# Mutations in a nanobody modelled against ORF12L

The target is ORF12L from Cyprinid herpesvirus 3.

Target sequence: MKLLVILGLGLCYLAVQAKPTRHSSCGETEYYETELQKCCQKCQPGTKFKSVCTKDSPTVCEACVAGSTYSATHNYYENCFSCDKCSGGRKVVKEQCTPTKNTVCGCQGDYEMKTVGGTNMCRKPKRS

Starting nanobody, numbered sequentially: EVQLVESGGGLVQAGGSLRLSCVASGIPVSSHYMAWYRQPPGNERDWVATIVTDYTSYADSVKGRFTVSRDNAKNTLYLQMNSLEPEDTATYYCWDSNSKIWGQGTLVTVSS

Predicted complex (target, then binder):
Amino acid sequence: MKLLVILGLGLCYLAVQAKPTRHSSCGETEYYETELQKCCQKCQPGTKFKSVCTKDSPTVCEACVAGSTYSATHNYYENCFSCDKCSGGRKVVKEQCTPTKNTVCGCQGDYEMKTVGGTNMCRKPKRS
Amino acid sequence: EVQLVESGGGLVQAGGSLRLSCVASGIPVSSHYMAWYRQPPGNERDWVATIVTDYTSYADSVKGRFTVSRDNAKNTLYLQMNSLEPEDTATYYCWDSNSKIWGQGTLVTVSS
């Protein structure tokens, strides 16, 4: 009945308006630390996780190695990812790896990048 | 031996601007994970902004108003604060994650 739907929506609105607790409002770039009962910042892009926040310290993070490793997201990963080297037939580096962004590989000449079985390969376009 | 020394705090009217400096010694700001935090009176220390290599990130409350940057030749981290509001009143701290060192803090007071 329309009255029951209206009452249901009204009750849902009241429930949605209930104040969240501070820890339930952790942002997308934060995590909840249970010992402290507070939100702490994740490691920023370009870094890896070393240790959780404490009473006296924010989250401890360490920079990735420029030109060698990267991390593209807010995270608490213990390791940065290795930069692609664009090795293999006709691959070239289009954009160099930075601590926040993996290498972008392209193809020599008129070759095009294709994913075959989970592997990126340079192939000639089939139309000619 | 690692030292971080903040400066540039003071009293400013709402809507005004202020630039904070954090001069580092014993570490290279160019390769370290560094951040600005602030502690409003009677509150816990809150994250403001982070800089590492080419990446910067900001708390939602300061996005569009604050800019973190660095001058590698002077080994100095900056926080440019524009459109200041009374709720920006706090002691501002520089943090180096690599060495786990805080600066001494610099007080910013924004009057209405």

Every structure here, and every gain, loss or tie in binding, is computed rather than measured.

## Y33F/S57A/S97D/N98D

The Y33F/S57A/S97D/N98D mutant is predicted to underperform the starting design, which remains the incumbent. In that design, Y33 of CDR1 lies against the target's Q44, T47 and C61, and S57 of CDR2 hydrogen-bonds to target Q44. In CDR3, S97 hydrogen-bonds to the backbone of target C61, which N98 only grazes. The mutations remove two hydroxyls and add adjacent negative charges, but the mutant has no reliable modelled pose to show what matters.

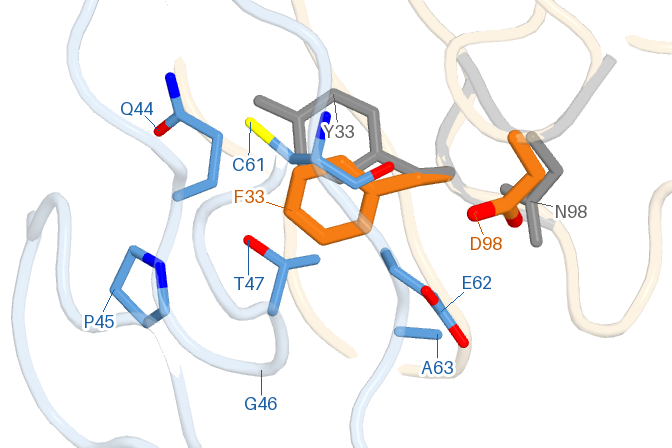
Y33F and N98D overlaid on the incumbent's pose near target Q44, T47 and C61, with old side chains gray, new ones orange and target residues blue. In every panel, a dashed line is a polar contact in that particular model; the description keeps to bonds found in a majority of the models.

## Y33L/T53V/S97N/K100I

Y33L/T53V/S97N/K100I is worth a look, because it greatly improves predicted binding. The smaller L33 keeps only the contact with target T47. N97 preserves the hydrogen bond to the target's C61 backbone and also rests against V60 and C61. V53 in CDR2 loses threonine's contact with target P99, and I100 in CDR3 merely brushes the target's S57 and V60. Target Q44 exchanges the binder's Y55 for framework W47 as a neighbor.

A closer fit along the target's V60–C61 strand may contribute, though no single mutation can take the credit. All four are carried forward.

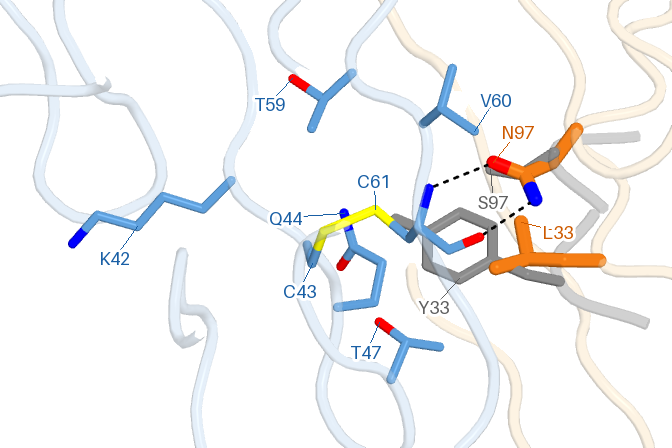
Y33L and S97N beside target Q44, T47, V60 and C61.

## L33M/Y55F/W95Y/N97Y

The L33M/Y55F/W95Y/N97Y change badly hurts predicted binding and is discarded. It alters the binder's contacts with target T47 (L33), P45 and T100 (Y55, in CDR2), P58 (W95, in CDR3), and V60 and C61 (N97). Trading a small amide for a tyrosine beside the target backbone could cause crowding, but no dependable pose emerges to test that idea.

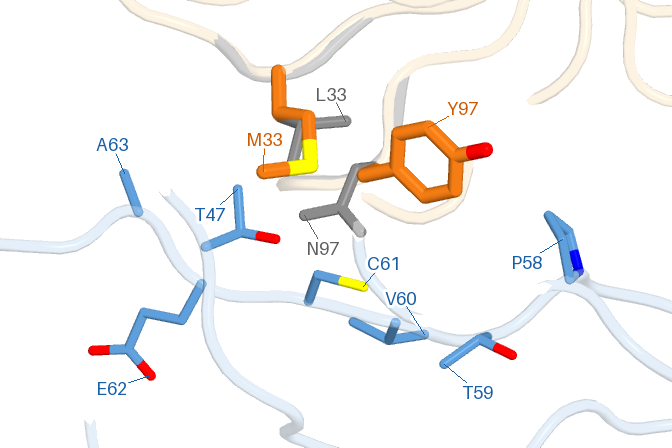
N97Y and L33M overlaid on the incumbent's pose near target T47, V60 and C61.

## N97Q

It seems that N97Q, when placed in the incumbent, is strongly unfavorable to predicted binding. Q97 still touches the target's V60 and C61 but loses the backbone hydrogen bond, and a new contact between binder V53 and target P99 does not compensate. Glutamine offers the same amide one methylene farther out, so the bond probably depends on reach. N97 stays.

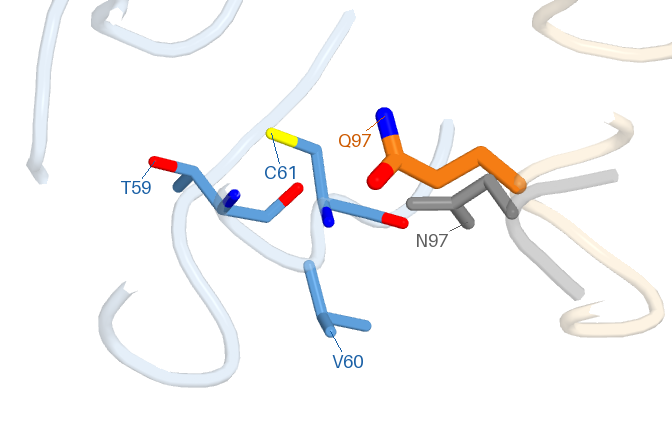
N97Q beside target T59, V60 and C61.

## Y55E

According to the structural model, Y55E leaves binding essentially unaffected. Y55 lies against the target's loop residues P45 and T100, whereas E55 touches only T100 and makes no hydrogen bond. The aromatic ring appears dispensable, yet the carboxylate brings no evident benefit in this setting. The incumbent keeps Y55.

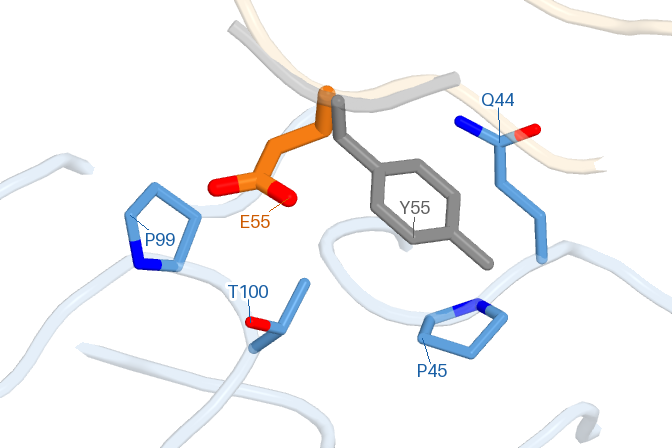
Y55E near target P45, P99 and T100.

## V52G

The V52G mutant is predicted to fall far short of the incumbent and is dropped. V52 in CDR2 rests on target T47, while glycine makes no lasting contact. The binder's Y55 trades target P45 for G46 and P99, gaining a hydrogen bond to the G46 backbone, but its T50 loses target Q44 and its N97 loses target V60. Removing valine probably both leaves a gap and loosens CDR2.

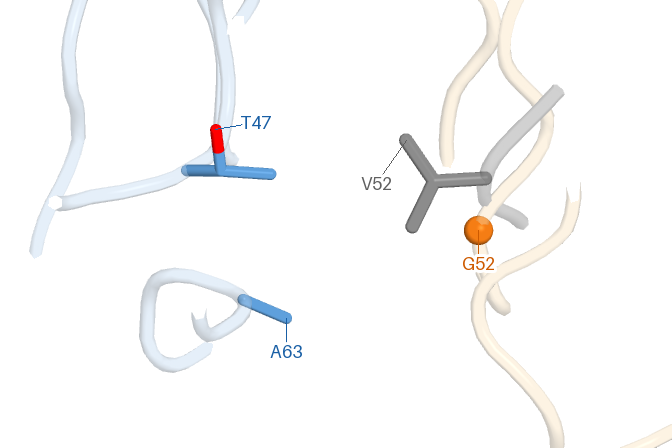
V52G near target T47 and A63.

## S57V

S57V is worth a look, because it improves modelled binding. The binder's S57 gives up its hydrogen bond to target Q44, and valine makes van der Waals contact with that residue instead. Q44 now hydrogen-bonds to T50 in CDR2. The binder's L33 also reaches target E62, and its Y55 leaves target P45 while gaining a hydrogen bond to the G46 backbone.

Serine's hydroxyl seems expendable because a neighbor takes over its job, letting valine add nonpolar surface without stranding a polar partner. This mutant becomes the incumbent.

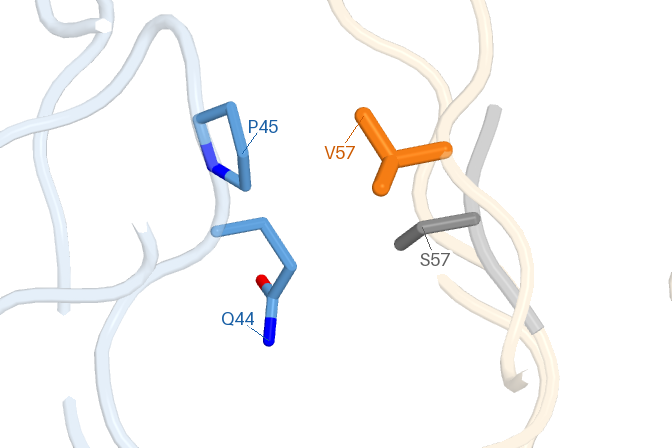
S57V beside target Q44 and P45.

## Y55E with V57 present

The Y55E change, made in this new incumbent, helps predicted binding and is carried forward. Y55 touches the target's G46, P99 and T100 and bonds to the G46 backbone. E55 instead lies against target T98 and T100 and hydrogen-bonds to both, a natural pairing for a carboxylate and two threonines. The binder's V52 gains contacts with target G46, T47 and P99, perhaps using room the ring vacates.

The earlier, neutral Y55E mutant differs only in having serine at position 57. The value of a mutation can thus depend on its neighbors.

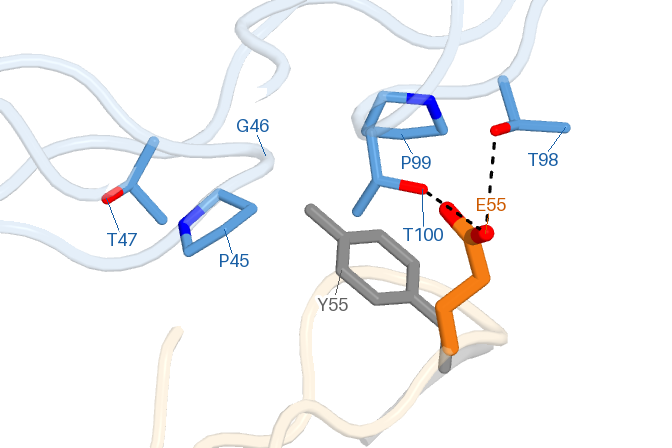
Y55E among target G46, T98, P99 and T100.

## W95D

It seems that W95D, when placed in the incumbent, is highly unfavorable to computed binding. W95 covers target P58, as do framework Y37 and W102, and the mutant yields no trustworthy pose. Proline rings sit well against aromatic faces, so a small charged side chain plausibly removes useful surface and is itself costly to bury. W95 is retained.

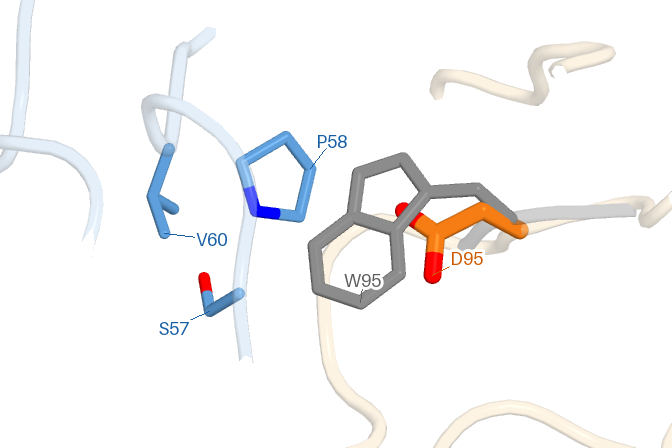
W95D overlaid on the incumbent's pose near target S57, P58 and V60.

## V52I/E55F/V57I/I100D

According to the structural model, V52I/E55F/V57I/I100D sharply decreases binding, and it is set aside. Phenylalanine cannot reproduce E55's hydrogen bonds to target T98 and T100. The two isoleucines add bulk where valines already meet the target's Q44–T47 stretch, and D100 puts a charge at the edge of the interface. With the pose unresolved, these remain possible causes only.

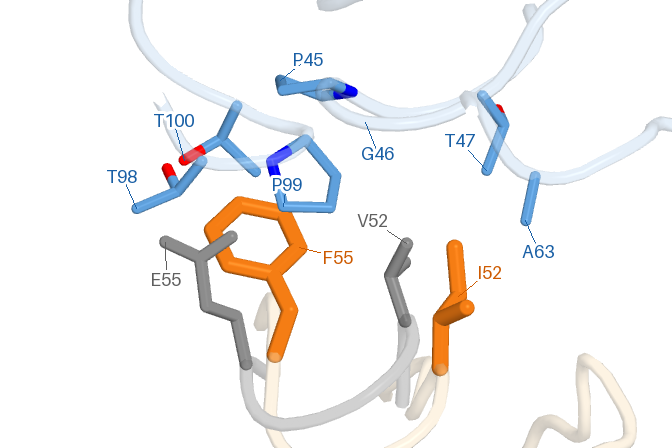
V52I and E55F overlaid on the incumbent's pose near target G46, T47, T98, P99 and T100.

## L33I/T50A/V57Y/N97L

The L33I/T50A/V57Y/N97L mutant is predicted to underperform the incumbent by a wide margin and is not kept. T50A and N97L remove the side-chain groups that hydrogen-bond to target Q44 and the C61 backbone. V57Y puts a large ring by target Q44 and P45, and L33I reshapes a residue that now touches target T47, C61, E62 and A63. The model cannot place this mutant with assurance, and the effects cannot be separated.

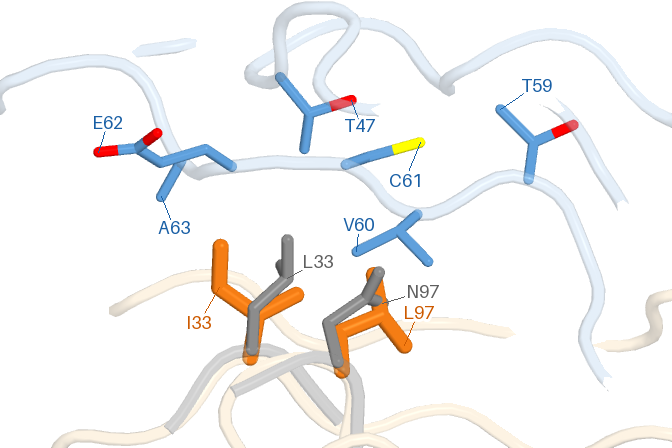
L33I and N97L overlaid on the incumbent's pose near target T47, C61, E62 and A63.

## L33F

L33F is worth a look, because it severely impairs predicted binding. F33 touches the same target residues as leucine: T47, C61, E62 and A63. The loss appears nearby, where the binder's V52 parts from target G46, T47 and P99. The larger ring may prop CDR2 away from the surface, keeping its own contacts at a neighbor's expense. L33 stays.

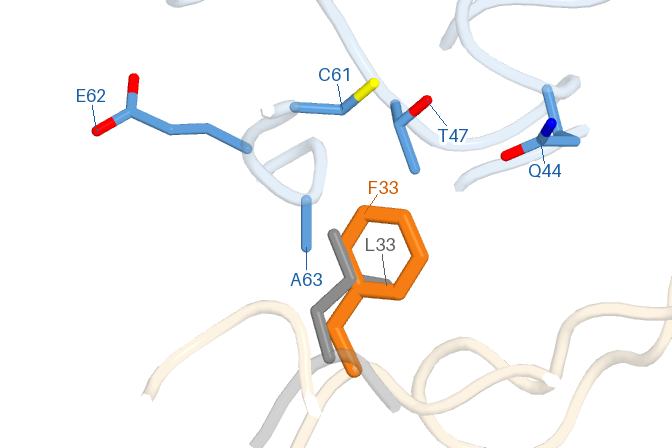
L33F against target T47, C61, E62 and A63.

## V52R

The V52R change greatly hurts modelled binding, so valine is kept. R52 still touches target G46 and P99 and adds a hydrogen bond to the P45 backbone, but it loses T47. The binder's V53 also comes away from target A66 and P99. Together with V52G, this suggests a site that suits a compact nonpolar side chain, with a poor fit outweighing an extra hydrogen bond.

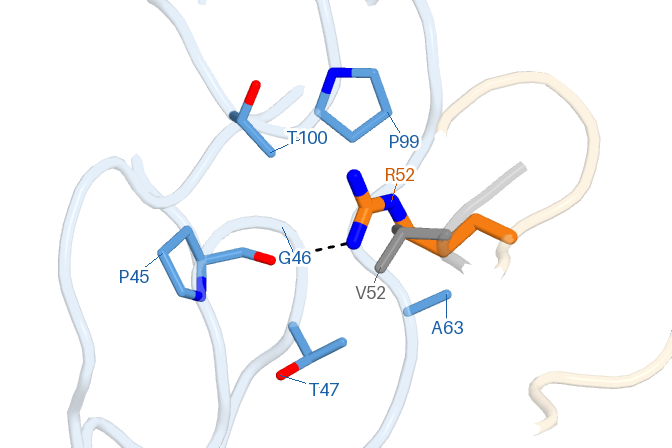
V52R among target P45, G46, T47 and P99.

## L33I

It seems that L33I, when placed in the incumbent, is unfavorable to predicted binding, though less so than L33F. I33 keeps target E62 and A63 but loses T47 and C61. Target Q44 loses its contact with binder W47 and its hydrogen bond to T50. The binder's V52 trades target G46 for Q44, and its N97 gains target V60.

Isoleucine matches leucine in size but branches nearer the backbone, so shape is the likely difference. Leucine remains in the incumbent.

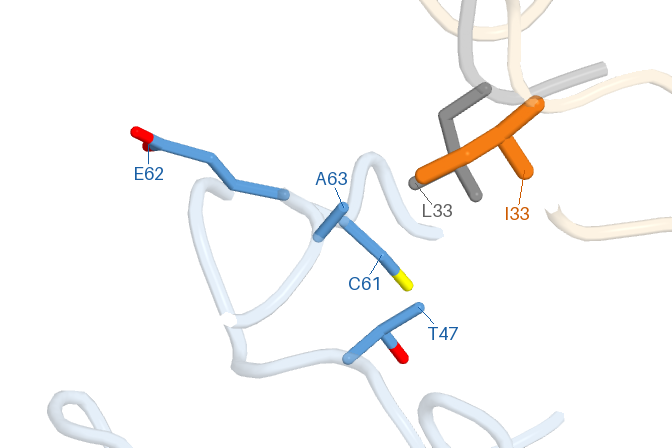
L33I beside target T47, C61, E62 and A63.

## L33P/V52M/V53I/N97I

According to the structural model, L33P/V52M/V53I/N97I greatly decreases binding. Proline constrains the CDR1 backbone, M52 and I53 enlarge the side chains facing target P99, and I97 has no side-chain group to bond with the target's C61 backbone. No credible pose is available to distinguish these effects, and the incumbent stands.

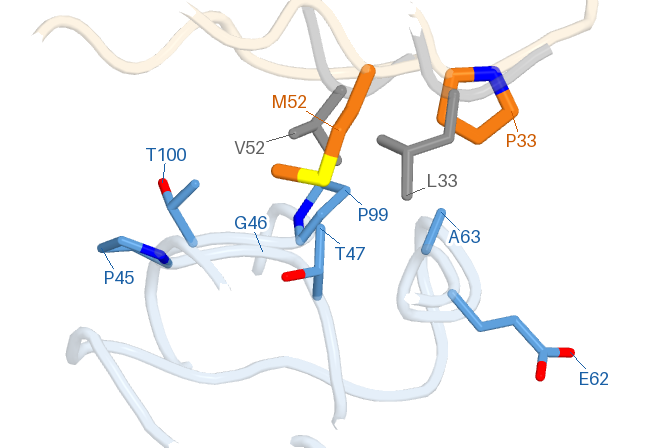
V52M and L33P overlaid on the incumbent's pose near target G46, T47, A63 and P99.

## N97R

The N97R mutant is predicted to trail the incumbent by far and is discarded. Its placement on the target is uncertain. Arginine has hydrogen-bond donors to spare, but they lie at the end of a long, charged side chain. As with glutamine, they probably overshoot the target C61 backbone that asparagine reaches.

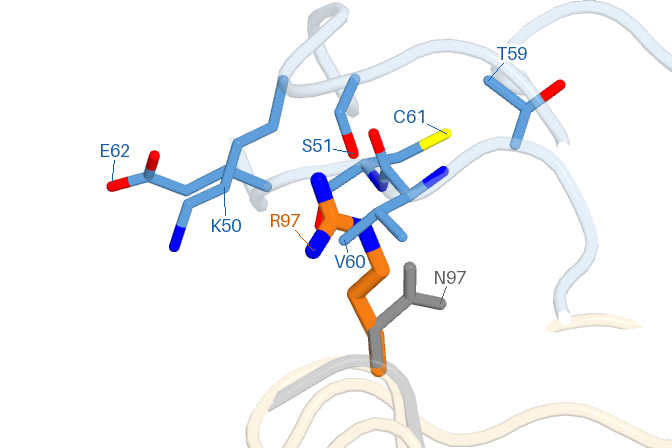
N97R overlaid on the incumbent's pose near target V60, C61 and E62.

## T50S/V53A/E55M/W95F

T50S/V53A/E55M/W95F is worth a look, because it strongly impairs computed binding. S50 only skims target Q44, without the hydrogen bond, and A53 loses target A66 and P99. M55 touches target G46, P99 and T100 but forfeits both threonine hydrogen bonds, while F95 still meets target P58. The binder's L33 also loses target E62, and its V52 loses target G46 and T47. The erosion centers on CDR2, though no one mutation can be blamed, and none is kept.

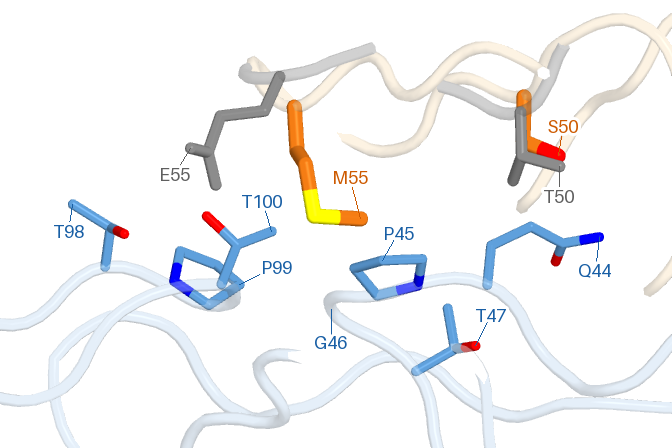
E55M and T50S near target Q44, G46, T98, P99 and T100.

## N97T

The N97T change badly hurts predicted binding, and the incumbent is unchanged. T97 makes no persistent target contact, and the nanobody shifts position, with its L33 losing target C61 and its V53 losing target A66 and P99. Shortness alone is an unlikely cause, since serine makes the C61 hydrogen bond in the starting design. Threonine's branch near the backbone may hinder the required geometry.

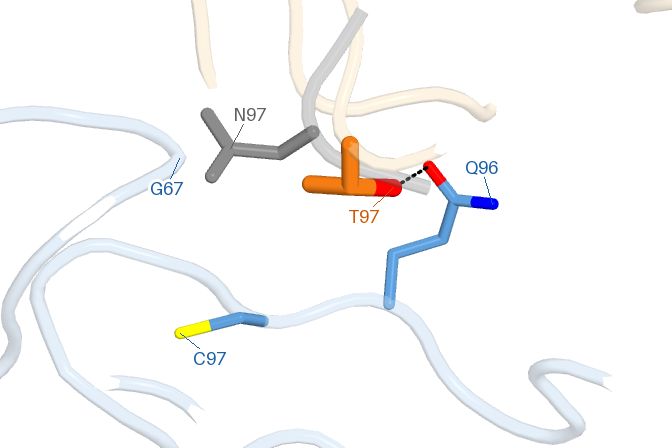
N97T with the incumbent overlaid on the mutant's pose, near target G67, Q96 and C97.

## The final design and what ORF12L favors

The best design carries Y33L/T53V/Y55E/S57V/S97N/K100I. It is predicted to bind far better than the starting nanobody, and its interface is modelled with confidence.

Final sequence: EVQLVESGGGLVQAGGSLRLSCVASGIPVSSHLMAWYRQPPGNERDWVATIVVDETVYADSVKGRFTVSRDNAKNTLYLQMNSLEPEDTATYYCWDNNSIIWGQGTLVTVSS

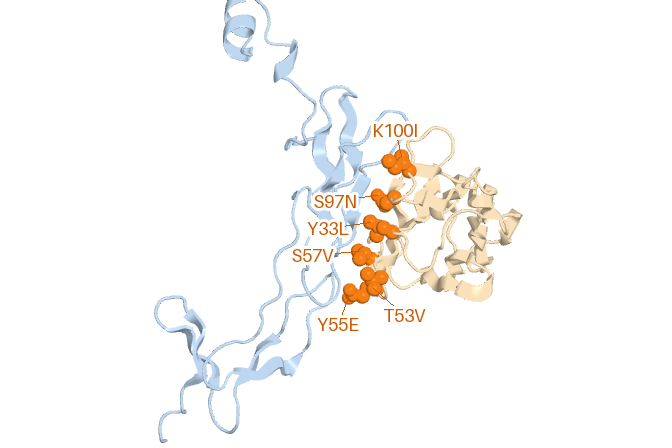
The final complex, with the target pale blue, the binder pale orange and side chains that differ from the start as orange spheres.

The predictions favor compact, closely fitted side chains at the center of the interface. Binder position 97 suits asparagine, which hydrogen-bonds to the backbone of target C61. Position 33 suits leucine, against target T47 and C61–A63, and position 52 suits valine, against target G46, T47 and P99.

In the rest of CDR2, the predictions favor V57 against target Q44 and P45, with T50 supplying the hydrogen bond to Q44. With V57 present, glutamate is preferred at 55, where it bonds to target T98 and T100. V53 meets target A66 and P99, but neither it nor I100 is tested alone.

Target P58 appears to want aromatic cover, supplied by the binder's W95, Y37 and W102, the last also bonding to the backbone of target D56. Framework W47 meets target Q41, Q44 and H74, and framework E44 forms a salt bridge with target K38. These framework residues are never varied, so their importance is inferred from contacts alone.

The predictions disfavor longer or β-branched replacements for N97, phenylalanine or isoleucine at 33, glycine or arginine at 52, and aspartate at 95. They also argue against keeping or gaining a contact at the cost of those made by neighboring residues.